# Editing a minibinder against a sulfurtransferase

The target was a sulfurtransferase from a Porticoccaceae bacterium: MVNSNKNLKKLDSWNSHVAEAFADELQIAFQEEHLEIVKLARSFFDEYGFSPSLRPLCKYIALNLETKKANGLYLNKLFPGSPAKNIAYIAGIPKPKNCL

The starting design was a 94-residue minibinder: GFEFFLKNLSFEELEDFVMDFFFKYMRKTKNPEIKKEIKKIFAEFVEEAEEEDEKKILEIVKKFLRLLAEDPEASEEFLSDLLFIIKKFIKLMQ

Predicted starting complex, target first:
């Protein structure tokens, strides 16, 4: 079955309260550190037209936020399991293509 | 110099340089048709870099160079740097 691979569209009606509700569904205690990352994932989507996987997201964080937060260990701490997939879900953007 | 700096880079490090080129050029180009094509090429690059398909990665980077060669806003230095990176990819794949 391939319907599980279909990406959701970017949500236009998104804010920090919507993001917190999505994070609660994933059992993530949503804080400012999460919000700044999911906002960057939305900005990436707006700028480049696709949802970032972990490696391009880390490069984008290094350019636009802080290099010490631009790594998989930090992101997995905030978004355990599948960080790029969980970040995209909370950010209201489609699942990254390579995170089936 | 620059050539010596890049002499000992891994395939993954060369991929990182190419990714930085995508980020940098997307922010500089004002031509909407070039932007549209770069977005497509960048998405393909990310996919194939994660699949670790070296031959496809090289073909995508060559496609990027060919697109930029048609863009009058592309600097000579940027084209030269990208061409040098392509040569390094080819050498590492031998």
């Amino acid at each position: 079955m391939v319907n599980s691979n279909k990406n959701l569209k970017k949500l236009d009606s998104w804010n920090s309260h919507v993001a917190e509700a999505f994070a609660d569904e994933l059992q993530i205690a949503f804080q400012e550190e999460h919000l700044e990352i999911v906002k960057l994932a939305r900005s990436f989507f707006d700028e480049y037209g696709f949802s970032p996987s972990l490696r391009p997201l880390c490069k984008y964080i290094a350019l636009n936020l802080e290099t010490k937060k631009a790594n998989g260990l930090y992101l997995n701490k905030l978004f355990p399991g599948s960080p790029a997939k969980n970040i995209a879900y909370i950010a209201g953007i489609p699942k990254p293509k390579n995170c089936l | 110099g620059f050539e010596f700096f890049l002499k000992n880079l891994s395939f993954e490090e060369l991929e990182d340089f190419v990714m930085d080129f995508f980020f940098k050029y997307m922010r500089k180009t004002k031509n909407p048709e070039i932007k549209k094509e770069i977005k497509k090429i960048f998405a393909e690059f990310v996919e194939e870099a994660e699949e670790e398909d070296e031959k496809k990665i090289l073909e995508i980077v060559k496609k990027f160079l060919r697109l930029l060669a048609e863009d009058p806003e592309a600097s000579e230095e940027f084209l030269s740097d990208l061409l040098f990176i392509i040569k390094k990819f080819i050498k590492l794949m031998q």

The target site combined an aromatic patch (Phe44, Tyr48, Phe50 and Tyr60) with nonpolar Pro56 and Leu63 and positively charged Arg55 and Lys59. The starting binder met this surface with its second and third helices. All structures and outcomes here were computed, and none was checked by experiment.

Each mutant was made from, and compared with, the working design, meaning the best design up to that point. All edits were to the binder.

## Lys39Arg + Ala43Tyr

This pair was predicted to be severely damaging. In the binder's third helix, Lys39 had rested against target Tyr48 and Ala43 against target Phe50. The mutant could not be placed reliably. Tyrosine may have been too bulky, but the two effects were not separated.

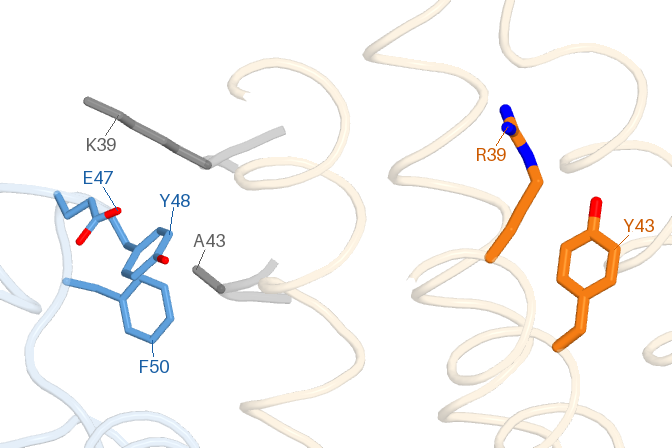
Lys39Arg + Ala43Tyr is overlaid on the earlier pose, with old side chains gray, new ones orange, and target Glu47, Tyr48 and Phe50 blue. Throughout, dashed lines are the polar contacts of just the one model drawn; the discussion ignores those that don't recur across predictions.

## Glu47Arg + Glu50Asp

These third-helix edits were also predicted to be very damaging. Binder Glu47 had formed a salt bridge with target Lys97, and binder Glu50 had hydrogen-bonded to target Ser53 and Asn98. No dependable pose emerged. Charge reversal, shorter reach or both could have been responsible.

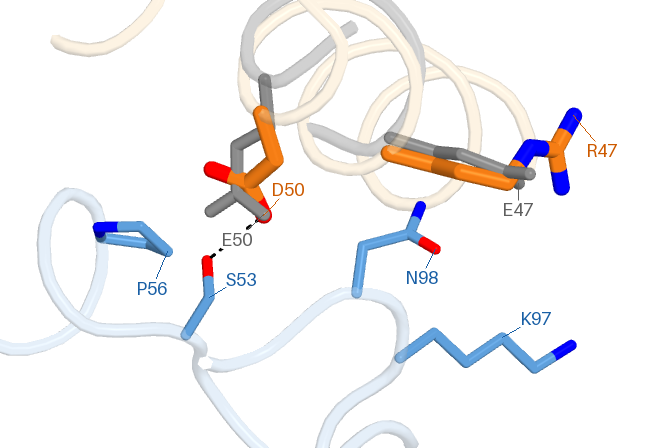
Glu47Arg + Glu50Asp is shown with target Ser53, Pro56, Lys97 and Asn98.

## Phe23Tyr

Adding a hydroxyl to Phe23 was predicted to be damaging. This second-helix ring had nestled among target Phe44, Tyr48, Lys59, Tyr60 and Leu63. The mutant's placement was uncertain, perhaps because burying a polar group is costly without a hydrogen-bond partner.

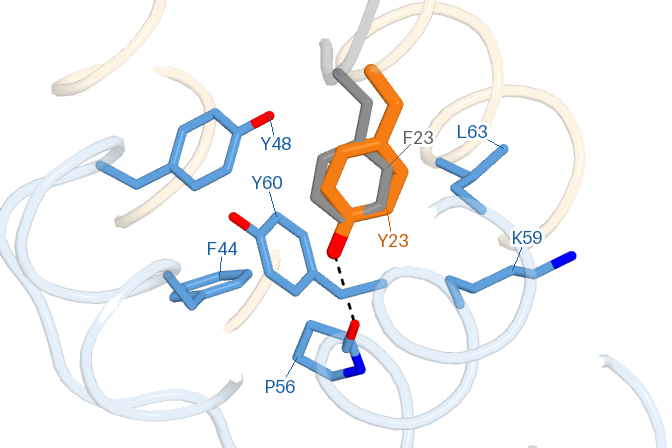
Phe23Tyr appears among target Phe44, Tyr48, Lys59, Tyr60 and Leu63.

## Met19Tyr + Arg27Val

Together, these second-helix edits were predicted to be highly damaging. Binder Met19 had lain against target Arg55, Pro56 and Lys59, while binder Arg27 had paired with target Glu47 and hydrogen-bonded to target Asn64. No convincing complex resulted. A rigid ring may have fitted poorly, and valine lacked arginine's polar tip.

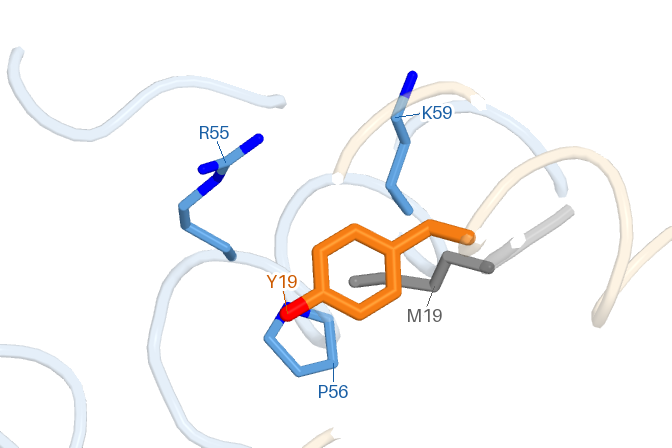
Met19Tyr is shown beside target Arg55, Pro56 and Lys59.

## Phe23His

Histidine at position 23 was predicted to be severely damaging, and left no trustworthy pose. Its ring is smaller and more polar than phenylalanine's. Like tyrosine, it suggested that the target's aromatic patch preferred a wholly nonpolar partner.

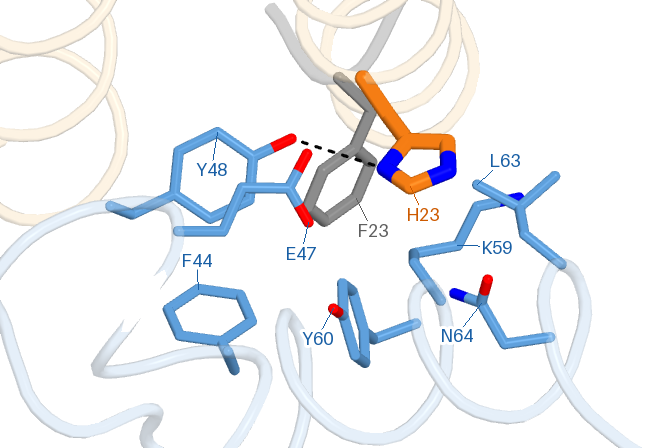
Phe23His appears with nearby target residues, including Phe44, Tyr48 and Tyr60.

## Lys24Thr

Lys24Thr was predicted to be very damaging. In the binder's second helix, Lys24 had made no persistent target contact, yet the mutant could not be docked with confidence. The contacts did not explain this result, and the starting sequence remained the working design.

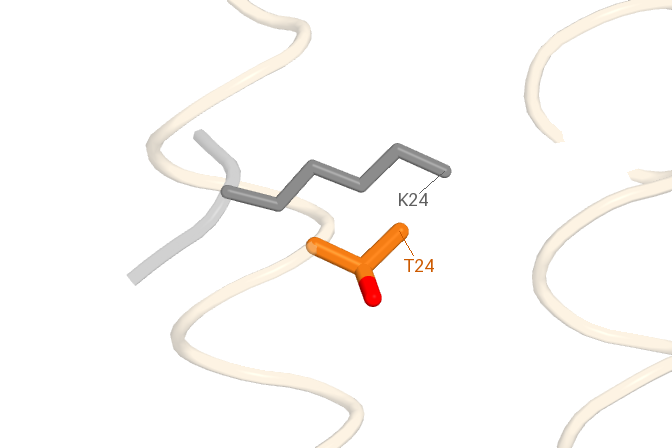
Lys24Thr is shown with no target residue close enough to draw.

## Asp20Leu + Phe22Ala

This second-helix pair was predicted to be advantageous and became the working design. Binder Leu20 lay against target Lys59, whose salt bridge passed from binder Asp20 to Asp16. Binder Phe22 had lacked a steady contact, and Ala22 only grazed target Tyr48.

The third helix lost some packing against target Phe44, Phe50 and Pro56, but its Phe45 reached target Leu100. The binder may have settled differently, although neither edit could be credited alone.

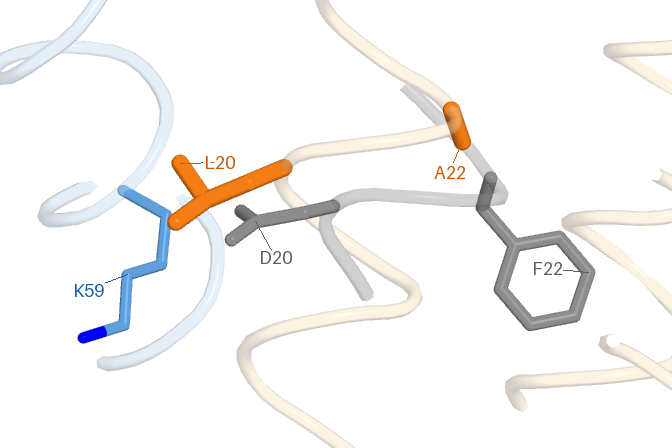
Asp20Leu + Phe22Ala is shown with target Lys59.

## Leu20Ile

Exchanging the new leucine for isoleucine was predicted to be advantageous, and the edit was kept. Leu20 had touched target Lys59, whereas Ile20 made no lasting target contact. The gain therefore had no evident explanation in the contacts.

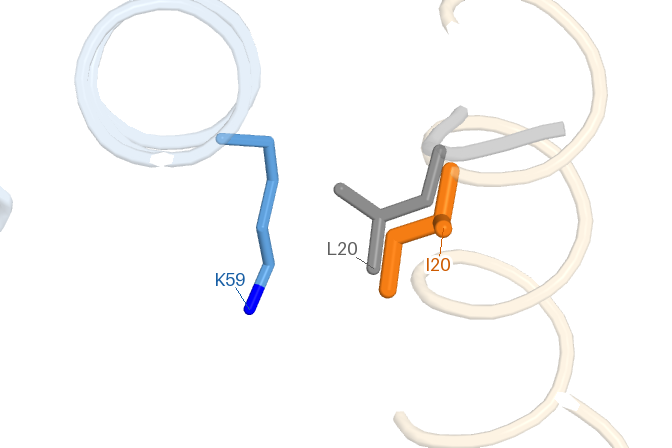
Leu20Ile appears beside target Lys59.

## Met26Lys

Met26Lys was predicted to be highly damaging. Like methionine, this second-helix lysine leaned on target Tyr48, and it added a salt bridge to target Glu47. However, binder Glu12 and Met19 lost contacts with target Arg55. The new charge pair apparently could not offset those losses or replace methionine's nonpolar surface.

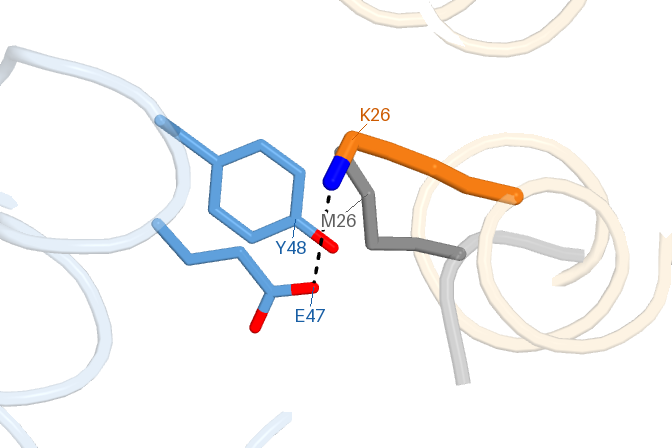
Met26Lys is shown with target Glu47 and Tyr48.

## Phe23Ile

Isoleucine at position 23 was predicted to be severely damaging. It retained contact with target Lys59, Tyr60 and Leu63 but no longer reached target Phe44 or Tyr48. Taken together, the substitutions here implied that the pocket needed both phenylalanine's reach and its nonpolar character.

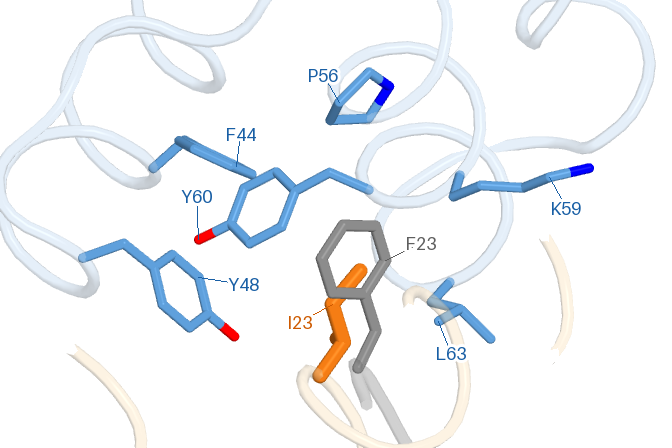
Phe23Ile appears among target Phe44, Tyr48, Lys59, Tyr60 and Leu63.

## Asp16Val

This second-helix edit was predicted to be very damaging. Asp16 had formed salt bridges with both target Arg55 and Lys59, and the mutant had no reliable pose. With binder Asp20 already gone, valine probably left this positive patch short of countercharge.

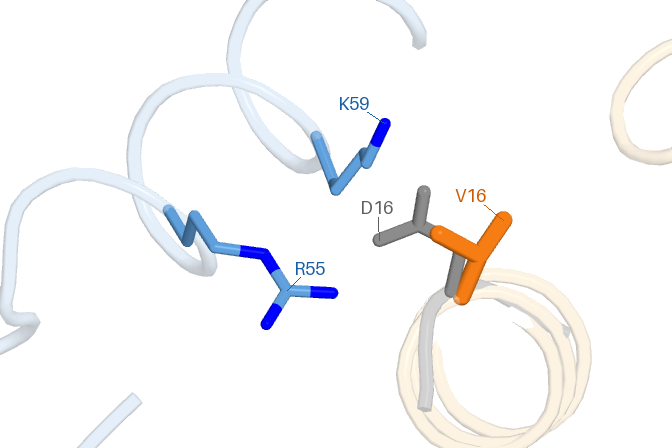
Asp16Val is overlaid on the earlier pose beside target Arg55 and Lys59.

## Met19Leu

Met19Leu was predicted to be highly damaging. Leucine preserved packing with target Pro56 and Lys59 but lost target Arg55, and binder contacts with target Tyr48, Leu63 and Leu100 lapsed elsewhere. Methionine's flexible, unbranched chain may have followed this surface better than a branched chain or a ring.

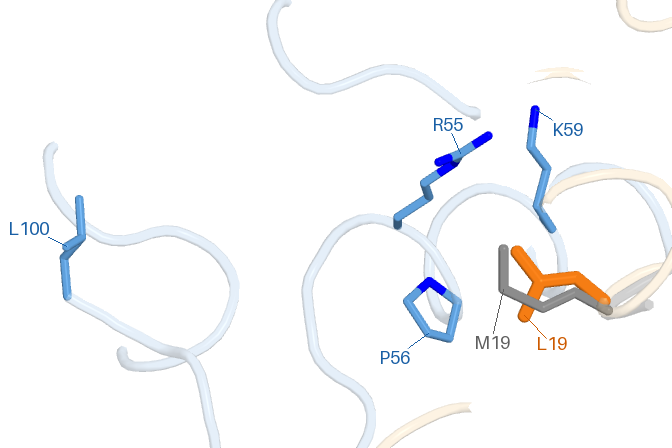
Met19Leu is shown with target Arg55, Pro56, Lys59 and Leu100.

## Met26His

Histidine at position 26 was predicted to be damaging. It touched target Glu47 as well as Tyr48, but binder Lys24 and Arg27 lost their contacts with target Leu63. As with lysine, a more polar residue here seemed to gain a local contact at a cost elsewhere.

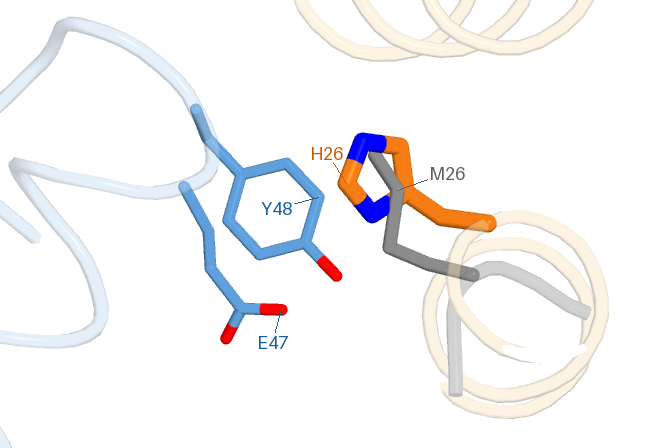
Met26His appears beside target Glu47 and Tyr48.

## Lys39Arg + Ala43Leu

The combination was predicted to be severely damaging. Binder Arg39 stayed against target Tyr48 and added a hydrogen bond to the backbone of target Glu47. Binder Leu43 reached target Phe50, which alanine no longer steadily touched.

Meanwhile, binder Arg27 lost its hydrogen bond to target Leu63, and binder Phe45 left target Leu100. The larger residues may have displaced the binder. Both pairs tried here included Lys39Arg, but it was never tested alone.

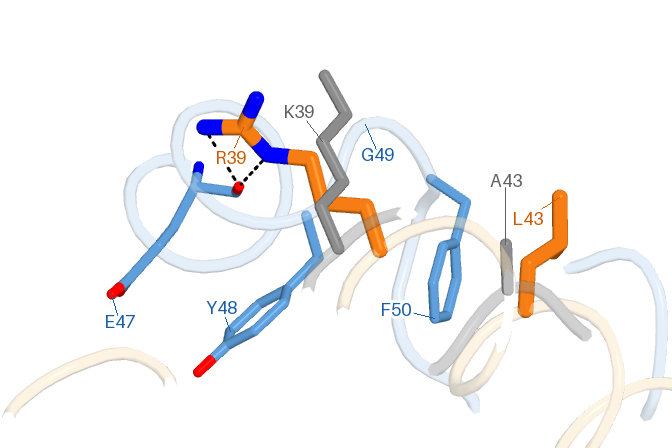
Lys39Arg + Ala43Leu is shown with target Glu47, Tyr48, Gly49 and Phe50.

## Ala22Gly

Removing the methyl group of Ala22 was predicted to be very damaging. Alanine had only brushed target Tyr48, yet the mutant lacked a credible pose. Glycine's flexibility may have destabilized the second helix next to binder Phe23.

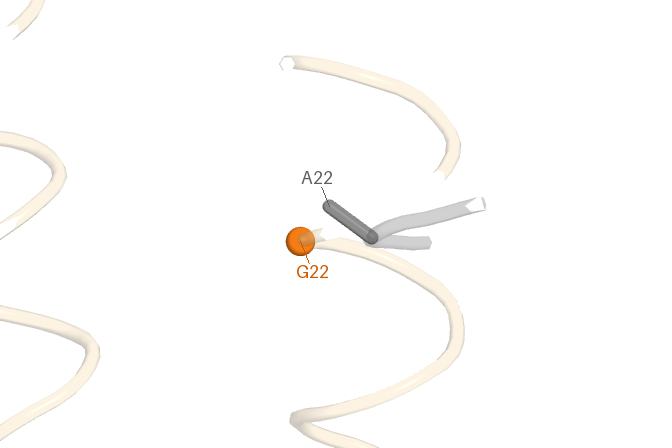
Ala22Gly is shown with no target residue near enough to include.

## Tyr25Phe

Tyr25Phe was predicted to be highly damaging. Neither ring made sustained target contact from this second-helix position. Binder Arg27 lost its hydrogen bond to target Leu63 while other contacts appeared, changes that did not readily account for so large a penalty.

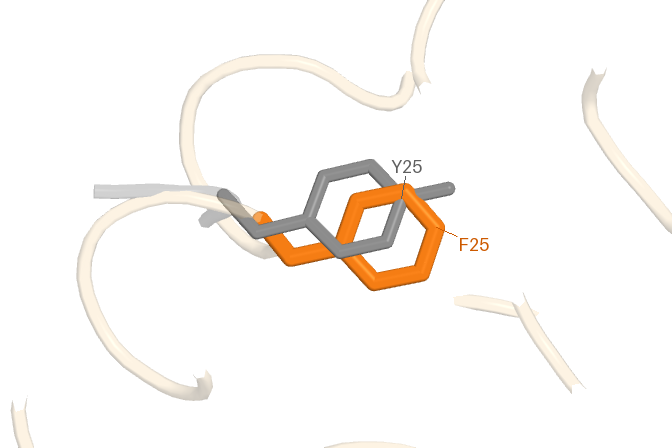
Tyr25Phe appears with no target residue in drawing range.

## Glu12Asp

Shortening this second-helix acid was predicted to be damaging. Aspartate kept the backbone hydrogen bond with target Arg55 and added a salt bridge to it. The contacts thus left the decline unexplained.

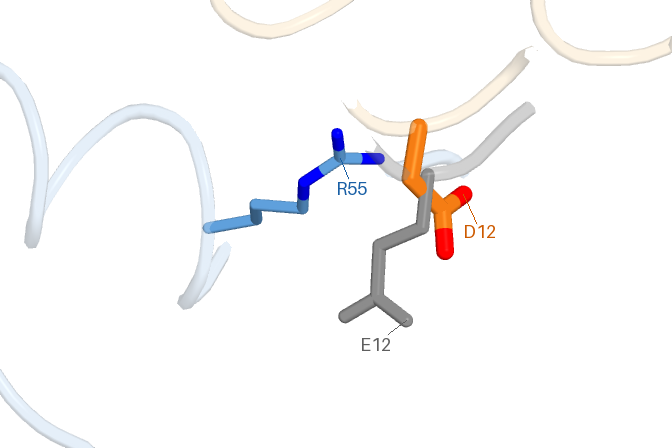
Glu12Asp is shown beside target Arg55.

## Lys24Thr with Ile20 and Ala22 present

This time Lys24Thr was predicted to be advantageous, and it entered the working design. Binder Lys24 had come to rest against target Leu63, which threonine scarcely touched. Phe89, in the binder's fifth helix, now met target Lys59, Ala62 and Leu63.

The shorter side chain plausibly made room for that ring. The same edit had been very damaging in the starting design, so its predicted effect depended on the surrounding sequence.

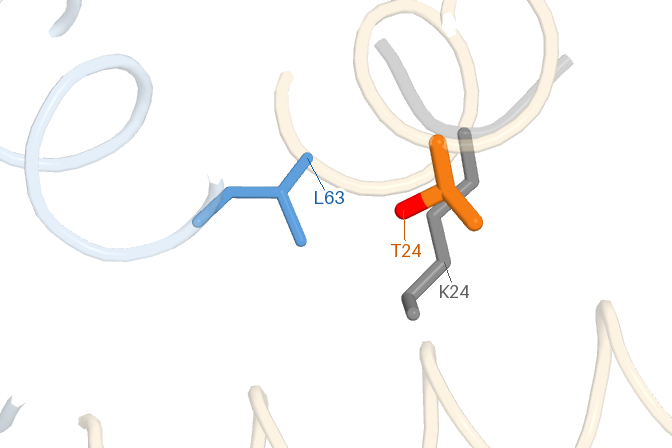
Lys24Thr is shown beside target Leu63.

## Met26His + Phe42Ala

This pair was predicted to be severely damaging. Binder Met26 had contacted target Tyr48, and third-helix Phe42 had covered target Tyr48 and Phe50. No reliable pose remained. Met26His alone had been less harmful in an earlier design, suggesting that losing the ring added to the cost.

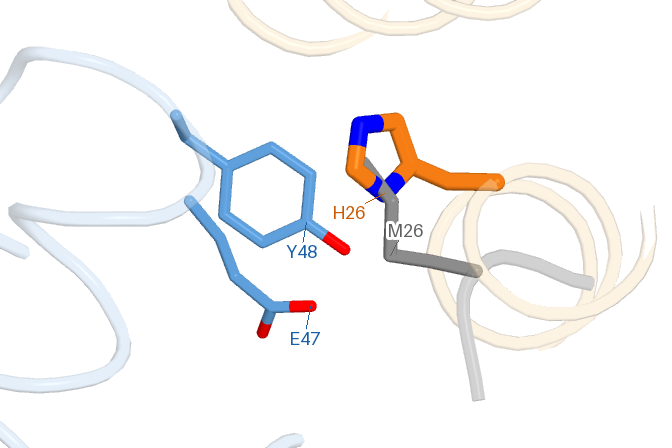
Met26His is shown with target Glu47 and Tyr48.

## Asp20Ile + Phe22Ala + Lys24Thr

The best design carried these three edits. Its interface was modelled with confidence and predicted to be far better than the starting one.

Its sequence was: GFEFFLKNLSFEELEDFVMIFAFTYMRKTKNPEIKKEIKKIFAEFVEEAEEEDEKKILEIVKKFLRLLAEDPEASEEFLSDLLFIIKKFIKLMQ

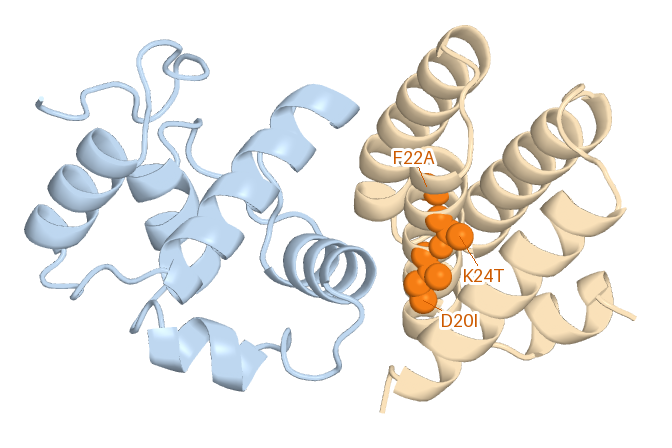
The final complex shows the target in pale blue and the binder in pale orange, with Asp20Ile + Phe22Ala + Lys24Thr as orange spheres.

## What the target wanted from a binder

The predictions favored a nonpolar center with closely matched shapes. Binder Phe23 spanned the aromatic pocket, flexible Met19 followed target Arg55, Pro56 and Lys59, and binder Met26, Phe42 and Val46 covered target Tyr48 or Phe50. Binder Phe45 and Phe89 extended this packing toward target Leu100 and Leu63, respectively.

Around that center, the favored design set acidic Glu15 and Asp16 against the target's positive patch, with binder Glu12 and Arg27 supplying hydrogen bonds. Positions with little direct contact also mattered: the predictions preferred isoleucine at 20, alanine at 22, tyrosine at 25 and, in that setting, threonine at 24.

They argued against polar or smaller residues at 23, leucine at 19, polar residues at 26, losing the charge at 16, glycine at 22, and enlarging 39 and 43 together. An extra salt bridge was not in itself a sign of better predicted binding.